The starting design was a 77-residue minibinder that laid its β-strands against a largely helical face of the target, a DUF6922 domain-containing protein from Candidatus Roizmanbacteria.

Target sequence: MPNSLPLGFQKYFWDTDLKIINPKKNAVYVVERLLEWGDAKTIHWLENAYGRTYLKKIIIKTRRLSPKSANFYAHFYLINPKRILCLQKGFPQKQRTIWNRWVN

Starting binder: SLDDLTITRSPEGDGVRVWVEDKKGNTILALIKYDEEKKTLKAVVKDGPGNGYFVEYAAPSPITKEAVLRIVREVLQ

Computed backbone of the complex, before any changes:
């Protein structure tokens, strides 16, 4: 477990000084923010720092992922979408909960 | 150029996880699965910020090196 976030991640934490974020103590906050806004390198960093099992647990239980992000991670990590809180029928959202922008 | 790519593959469930990096630092994560019933390759792809996306195309054979390269080529364009 790293003791601090990479300095290049400051852009994802527009509301907080990166120096005061502890990846261990604030793990849920860090994971939720980076899953929603990060790129492929960021996701790779998350997997190395927390492990895929922990990331899946957060994806399942989180209340803070957009429907599009939650649906993507369901497919990316092979999680049954019925287990993901943000994708369940009746979860308080203003927009459609599942969207697949398929192009072929 | 596809010749300058570093490609790492590993099993994940019934699919293959792929990590691709080019010399410029552009990075792709993907999970690729073959659907035996439909005869298609399906990929879920994450590259830049924002949401990932899905690619599906007809593929008469299982996941091969060539099939992975086709997905990578489409994504990098």
């Amino acid at each position: 477990m790293p003791n601090s976030l990479p300095l290049g991640f400051q852009k994802y934490f527009w509301d907080t000084d990166l120096k005061i974020i502890n990846p261990k103590k604030n793990a849920v906050y860090v994971v939720e923010r980076l899953l929603e806004w990060g790129d492929a390198k960021t996701i790779h960093w998350l997997e190395n720092a927390y492990g895929r099992t922990y990331l899946k647990k957060i994806i399942i239980k989180t209340r803070r992922l957009s429907p599009k992000s939650a649906n993507f991670y369901a497919h990316f990590y092979l999680i049954n979408p019925k287990r993901i809180l943000c994708l369940q029928k009746g979860f308080p959202q203003k927009q459609r909960t599942i969207w697949n922008r398929w192009v072929n | 150029s596809l010749d300058d790519l570093t490609i790492t593959r590993s099993p994940e469930g019934d699919g293959v996880r792929v990590w691709v990096e080019d010399k410029k630092g552009n990075t792709i994560l993907a999970l690729i699965k073959y659907d035996e019933e439909k005869k298609t390759l399906k990929a879920v792809v994450k590259d830049g910020p924002g949401n990932g996306y899905f690619v599906e195309y007809a593929a008469p054979s299982p996941i091969t090196k060539e099939a992975v390269l086709r997905i990578v080529r489409e994504v990098l364009q």

Every structure and binding change described here was computed, and none was measured.

Binder L29, L31, V44 and F54 covered a mostly nonpolar patch formed by target A40, I43, F72, H75, F76 and L78. Around it, binder E12 and R17 paired with target R52 and E47, binder W19 rested on target A40 and H44, and binder K46 and D47 hydrogen-bonded to the target backbone. Below, residues belong to the binder unless marked as the target's.

## Mutant 1: N51K, V55I

Loop residue N51 lay against target K68 and hydrogen-bonded to target S69, while V55 had no lasting contact. Predicted affinity was much lower than the starting design's, and no reliable pose emerged. A lysine beside target K68 may have been repelled.

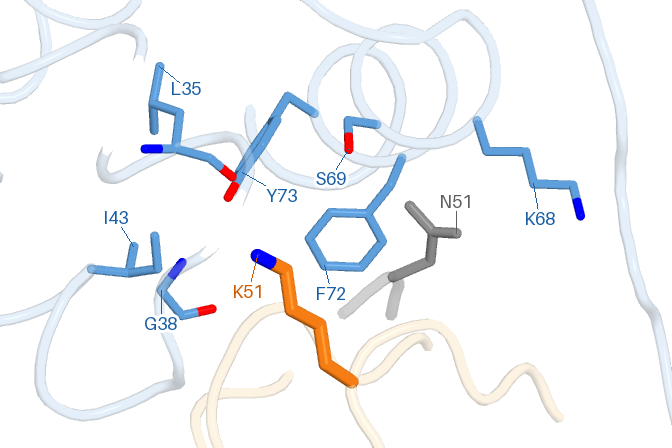
N51K near target K68 and S69, with the old side chain gray, the new one orange and target residues blue. The close-ups each come from a single predicted structure, whose polar contacts are dashed; the discussion ignores those that don't recur across predictions.

## Mutant 2: R17P, Y57D

R17, on the second strand, formed a salt bridge with target E47 and leaned on target R52 and F76. Y57 made no steady contact. The pair was expected to hurt badly. The binder could not be placed with confidence, perhaps because proline both removed arginine's contacts and disrupted the strand.

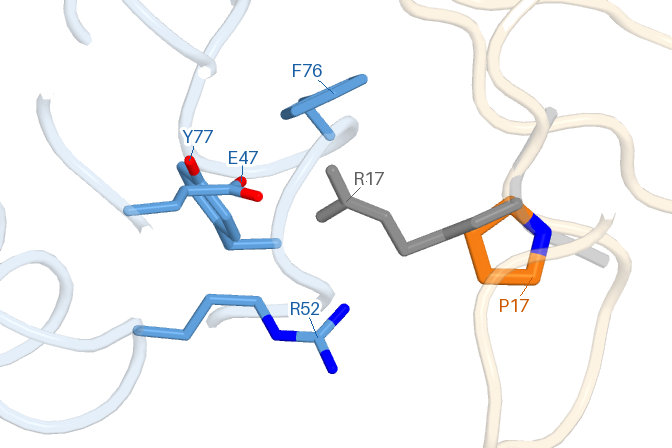
R17P with target E47, R52 and F76.

## Mutant 3: R17E, T27D

These substitutions replaced the same arginine and T27, which rested on target A40 and K41. The mutant was inferior by the score. Its pose was uncertain, but losing arginine's reach and bringing an acid toward target E47 may have contributed.

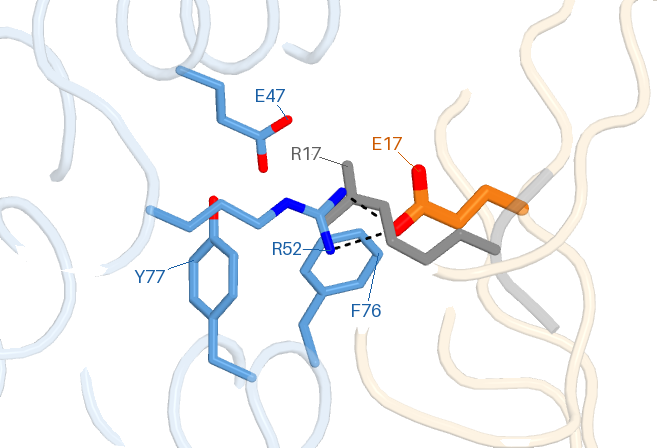
R17E with target E47, R52 and F76.

## Mutant 4: T6E, I28V

T6 had no persistent contact, and I28 only grazed target A40. Predicted affinity rose sharply, making this the best design so far. E6 brushed target H44, and V28 made no steady contact. Elsewhere, E21 gained a salt bridge to target K41, and E12 switched from target R52 to K56. R17 traded its salt bridge and its packing on target F76 for a hydrogen bond to that residue's backbone. The benefit therefore seemed indirect.

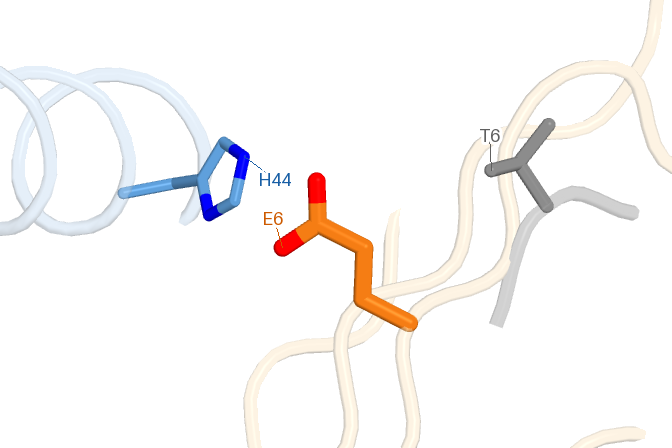
T6E beside target H44.

## Mutant 5: W19Y, E37K

W19 now lay against target K41 and H44, whereas E37 had no regular partner. Together the substitutions were expected to hurt. Y19 retained only target H44, which L29 stopped touching, and K37 found no partner. The smaller ring may have left this patch less well covered with leucine as its neighbor.

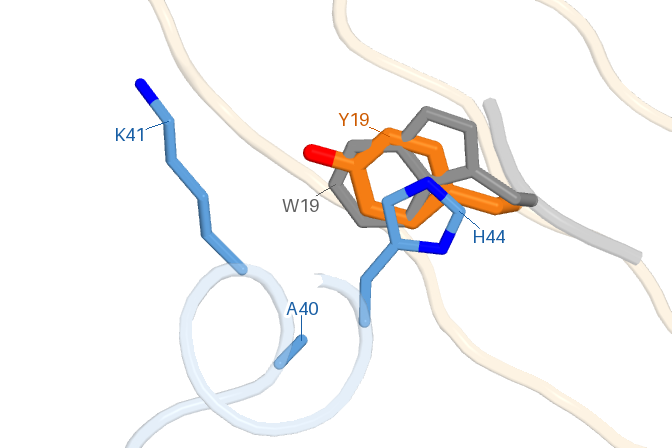
W19Y with target A40, K41 and H44.

## Mutant 6: T27N, N51E

T27 lightly touched target A40 and K41, as N51 did target K68 and F72. By the score, this mutant was far inferior. N27 packed against target K41 and E51 against target K68, without a salt bridge. E12 and R17 regained their original charge partners, but E21 lost target K41 and other packing loosened, possibly outweighing those gains.

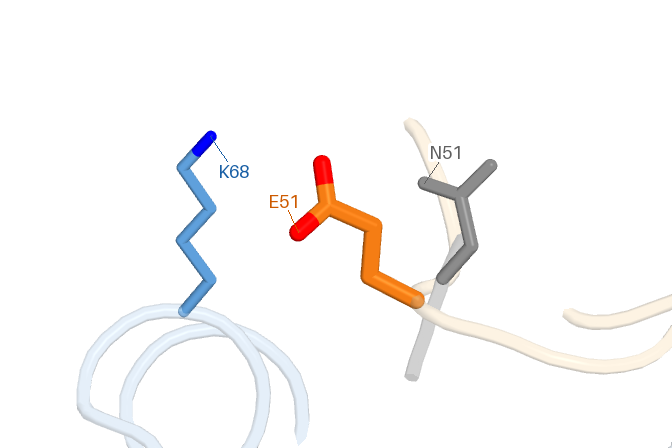
N51E beside target K68.

## Mutant 7: K46R, P49A

K46 hydrogen-bonded to the backbone of target G38 and ran along target D39, A40, I43 and F72. P49 rested on target W37. The result was much lower predicted affinity. The binder shifted, R46 kept only target F72, and A49 lost contact. Arginine's broader tip may have fitted poorly, though the missing proline could also have mattered.

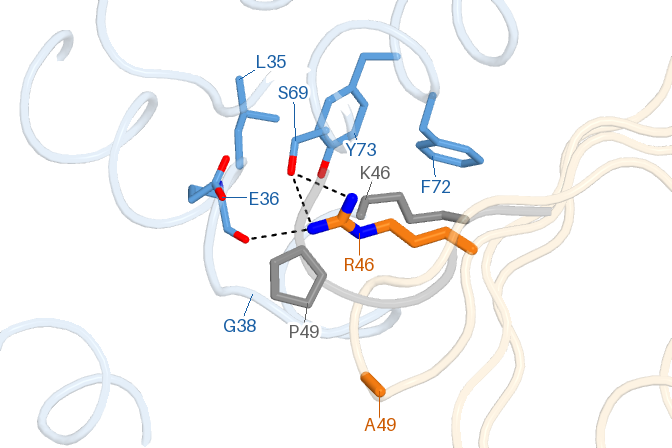
K46R and P49A near target E36, G38 and F72.

## Mutant 8: A30H, Y53H

A30 skimmed target F76, and Y53 skimmed target F72. Introducing both histidines was expected to hurt greatly. No dependable pose was found, and such faint original contacts did not explain the loss.

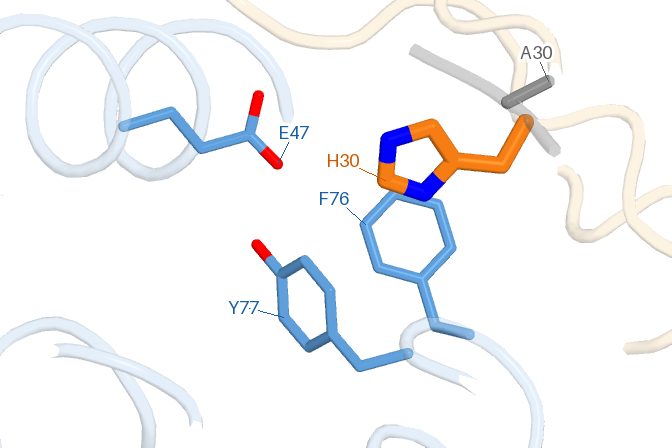
A30H near target E47, F76 and Y77.

## Mutant 9: R17V, G52M

R17 packed against target R52, despite their like charges, and hydrogen-bonded to the backbone of target F76. Loop residue G52 just reached target F72. Predicted affinity fell steeply, leaving the pose unresolved. Valine could not supply that hydrogen bond, and replacing glycine may have strained the loop.

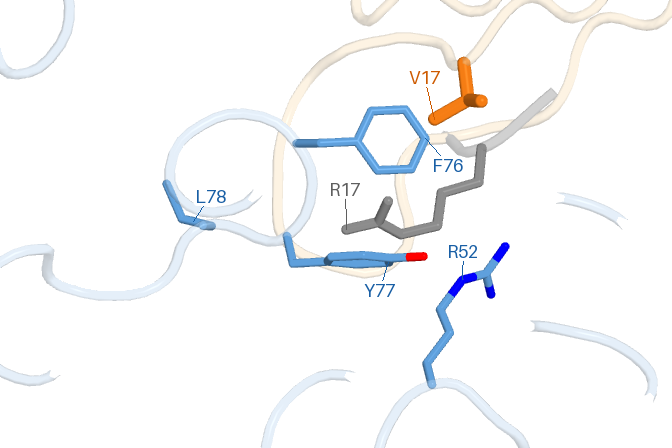
R17V with target R52, F76 and L78.

## Mutant 10: W19Y, K46L

W19 covered target K41 and H44, while K46 linked the backbone of target G38 to the patch around target F72. This combination was far inferior by the score. With no trustworthy pose, one could only infer that trimming the ring and losing lysine's hydrogen bond together cost too much.

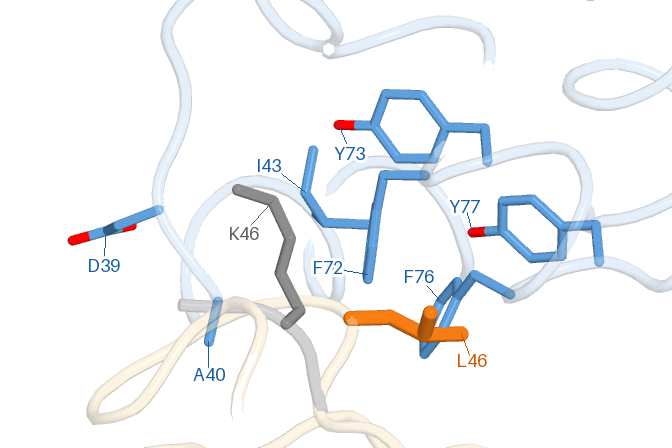
K46L with target D39, A40, I43 and F72.

## Mutant 11: V20A, V44A

V20 had no stable contact, whereas V44 sat against target F72, H75 and F76. Predicted affinity was higher, and both alanines joined the best design so far. A20 stayed out of contact, and A44 touched only target F72. P11 and E12 gained contacts with target R52, although R17 lost its backbone hydrogen bond and P49 left target W37. A smaller side chain facing the aromatic rings may have let the sheet settle differently.

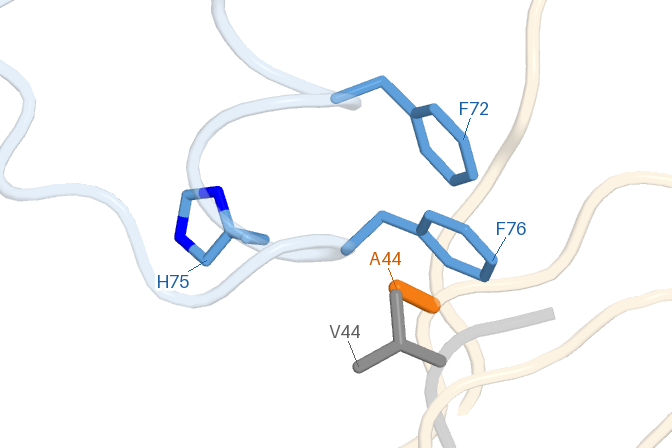
V44A with target F72, H75 and F76.

## Mutant 12: L31K, K46V

L31 lay on target F76 and L78, and K46 still hydrogen-bonded to target G38. The changes were expected to hurt. K31 bonded to the backbone of target F76 but left target L78. V46 packed against target A40, I43, F72 and F76 without lysine's hydrogen bond. New contacts from N51 apparently did not compensate.

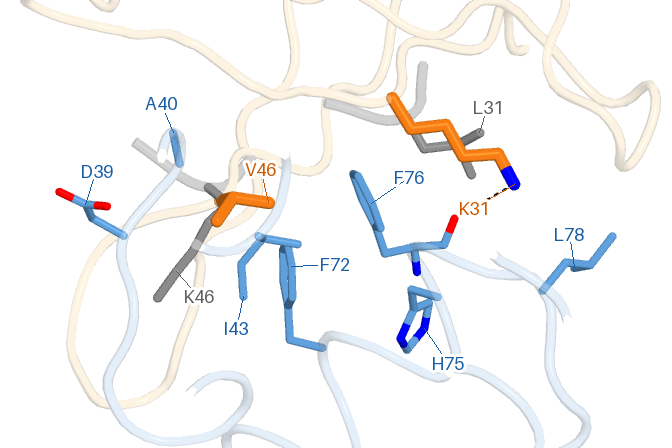
K46V and L31K with target A40, I43, F72, F76 and L78.

## Mutant 13: G25E, A44M

G25 no longer had a steady contact, and A44 rested on target F72. The mutant proved far inferior by the score and had no convincing pose. Methionine may have crowded the target's rings, or glutamate may have distorted a backbone suited to glycine.

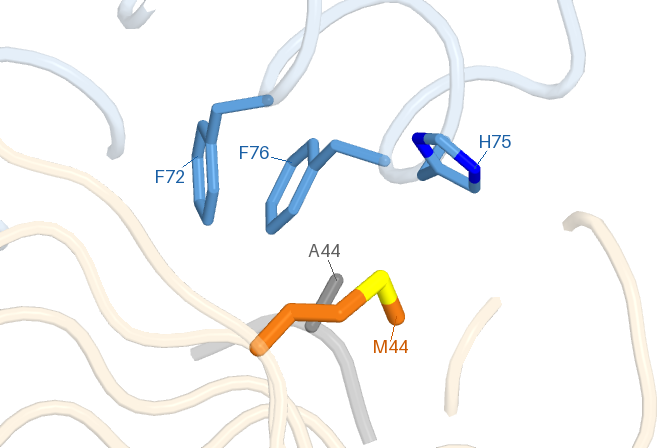
A44M with target F72, H75 and F76.

## Mutant 14: E6I, L31F

E6 grazed target H44, while L31 covered target F76 and L78. Predicted affinity dropped substantially. I6 lost contact, and F31 reached target H75 as well, but the binder shifted and E12 lost its salt bridge to target K56. The bulkier ring may have displaced the sheet.

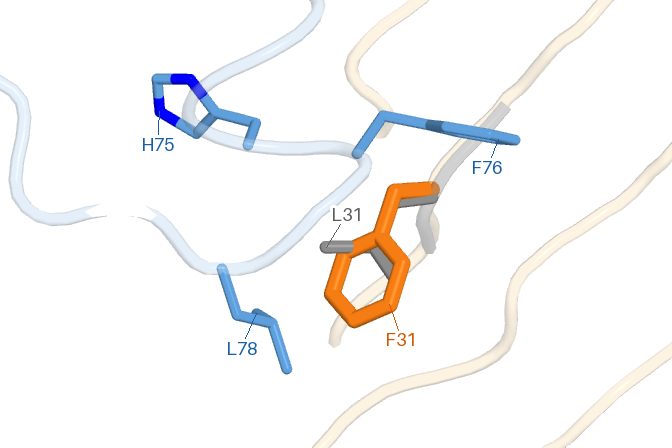
L31F with target H75, F76 and L78.

## Mutant 15: W19Y, L29I

W19 contacted target A40, K41 and H44, and L29 contacted target I43 and F76. The mutant was superior by the score and became the best design so far. Y19 kept target K41 and H44, while I29 spanned target A40, I43, H44 and F76. E6 and R17 gained hydrogen bonds to target H44 and the F76 backbone, respectively, though P11 and E12 left target R52. Isoleucine plausibly supplied coverage that the earlier tyrosine mutants lacked.

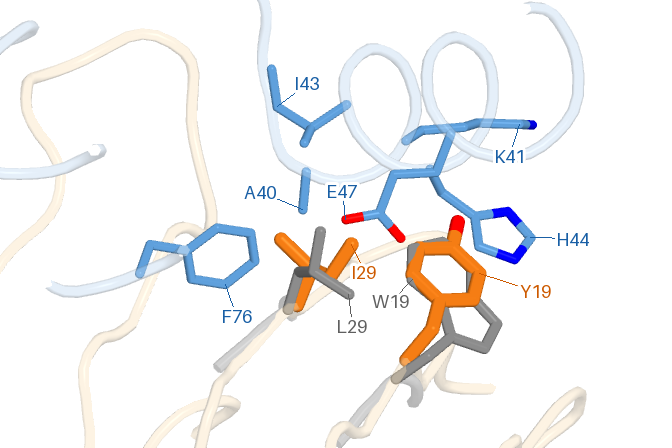
L29I and W19Y with target A40, K41, I43, H44 and F76.

## Mutant 16: L31R, K46L

L31 packed against target F76 and L78. K46 touched target D39 and F72 and bonded to the backbone of target G38. Predicted affinity was lower. R31 kept leucine's partners and L46 added target A40 and I43, but the hydrogen bonds to the target backbone from R17, K46 and D47 disappeared. Extra nonpolar contact seemed a poor exchange for them.

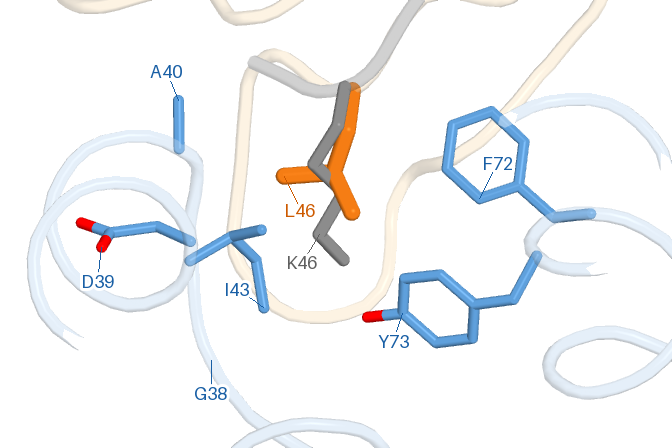
K46L with target G38, D39, A40, I43 and F72.

## Mutant 17: E12D, G13V

E12 formed a salt bridge with target K56, and its loop neighbor G13 brushed target L78. These substitutions were expected to hurt severely. Both new residues packed against target L78, the binder moved, and I29 lost target H44 and F76. The shorter acid and less flexible loop may have pulled the sheet out of position.

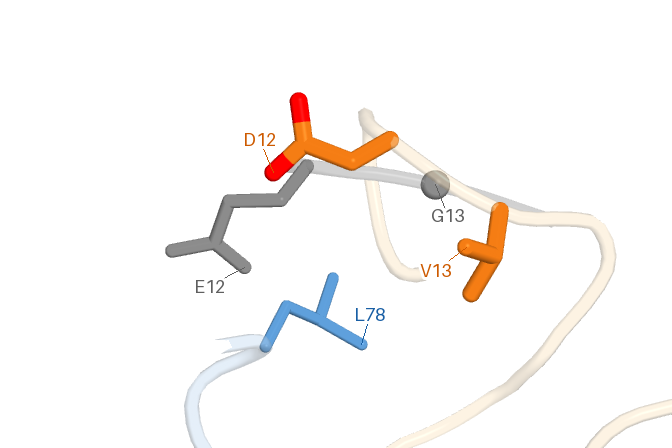
E12D and G13V beside target L78.

## What the predictions favored

The best design overall was mutant 15, carrying T6E, W19Y, V20A, I28V, L29I and V44A. Its interface was confidently modelled, and its predicted affinity was much higher than at the start.

Final binder: SLDDLEITRSPEGDGVRVYAEDKKGNTVIALIKYDEEKKTLKAAVKDGPGNGYFVEYAAPSPITKEAVLRIVREVLQ

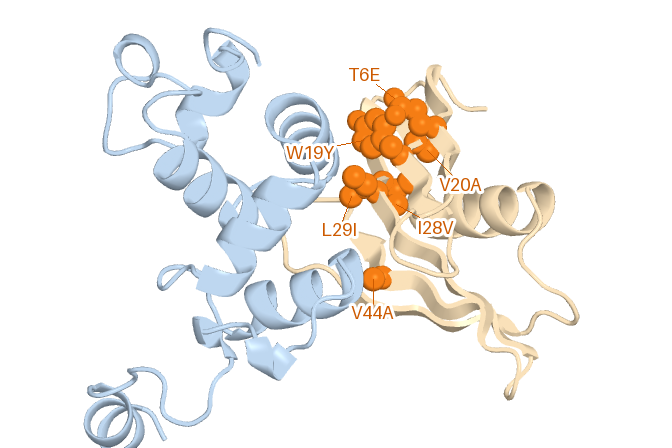
The final complex, with the target pale blue, the binder pale orange and side chains that differ from the start as orange spheres.

Because substitutions came in pairs, individual preferences remained inferences. Over the target's nonpolar patch, the predictions favored moderate aliphatic side chains at 29 and 31, a small one at 44, and the retained F54 against target F72 and H75. Tyrosine at 19 was favored only alongside I29.

At the rim, they favored acids at 6 and 12 facing target H44 and K56, with R17, K46 and D47 hydrogen-bonding to the backbone of target F76, G38 and A40. They argued against replacing R17 or K46, adding bulk at 31 or 44, placing a charge at 31 or 51, and giving up the glycines at 13, 25 and 52.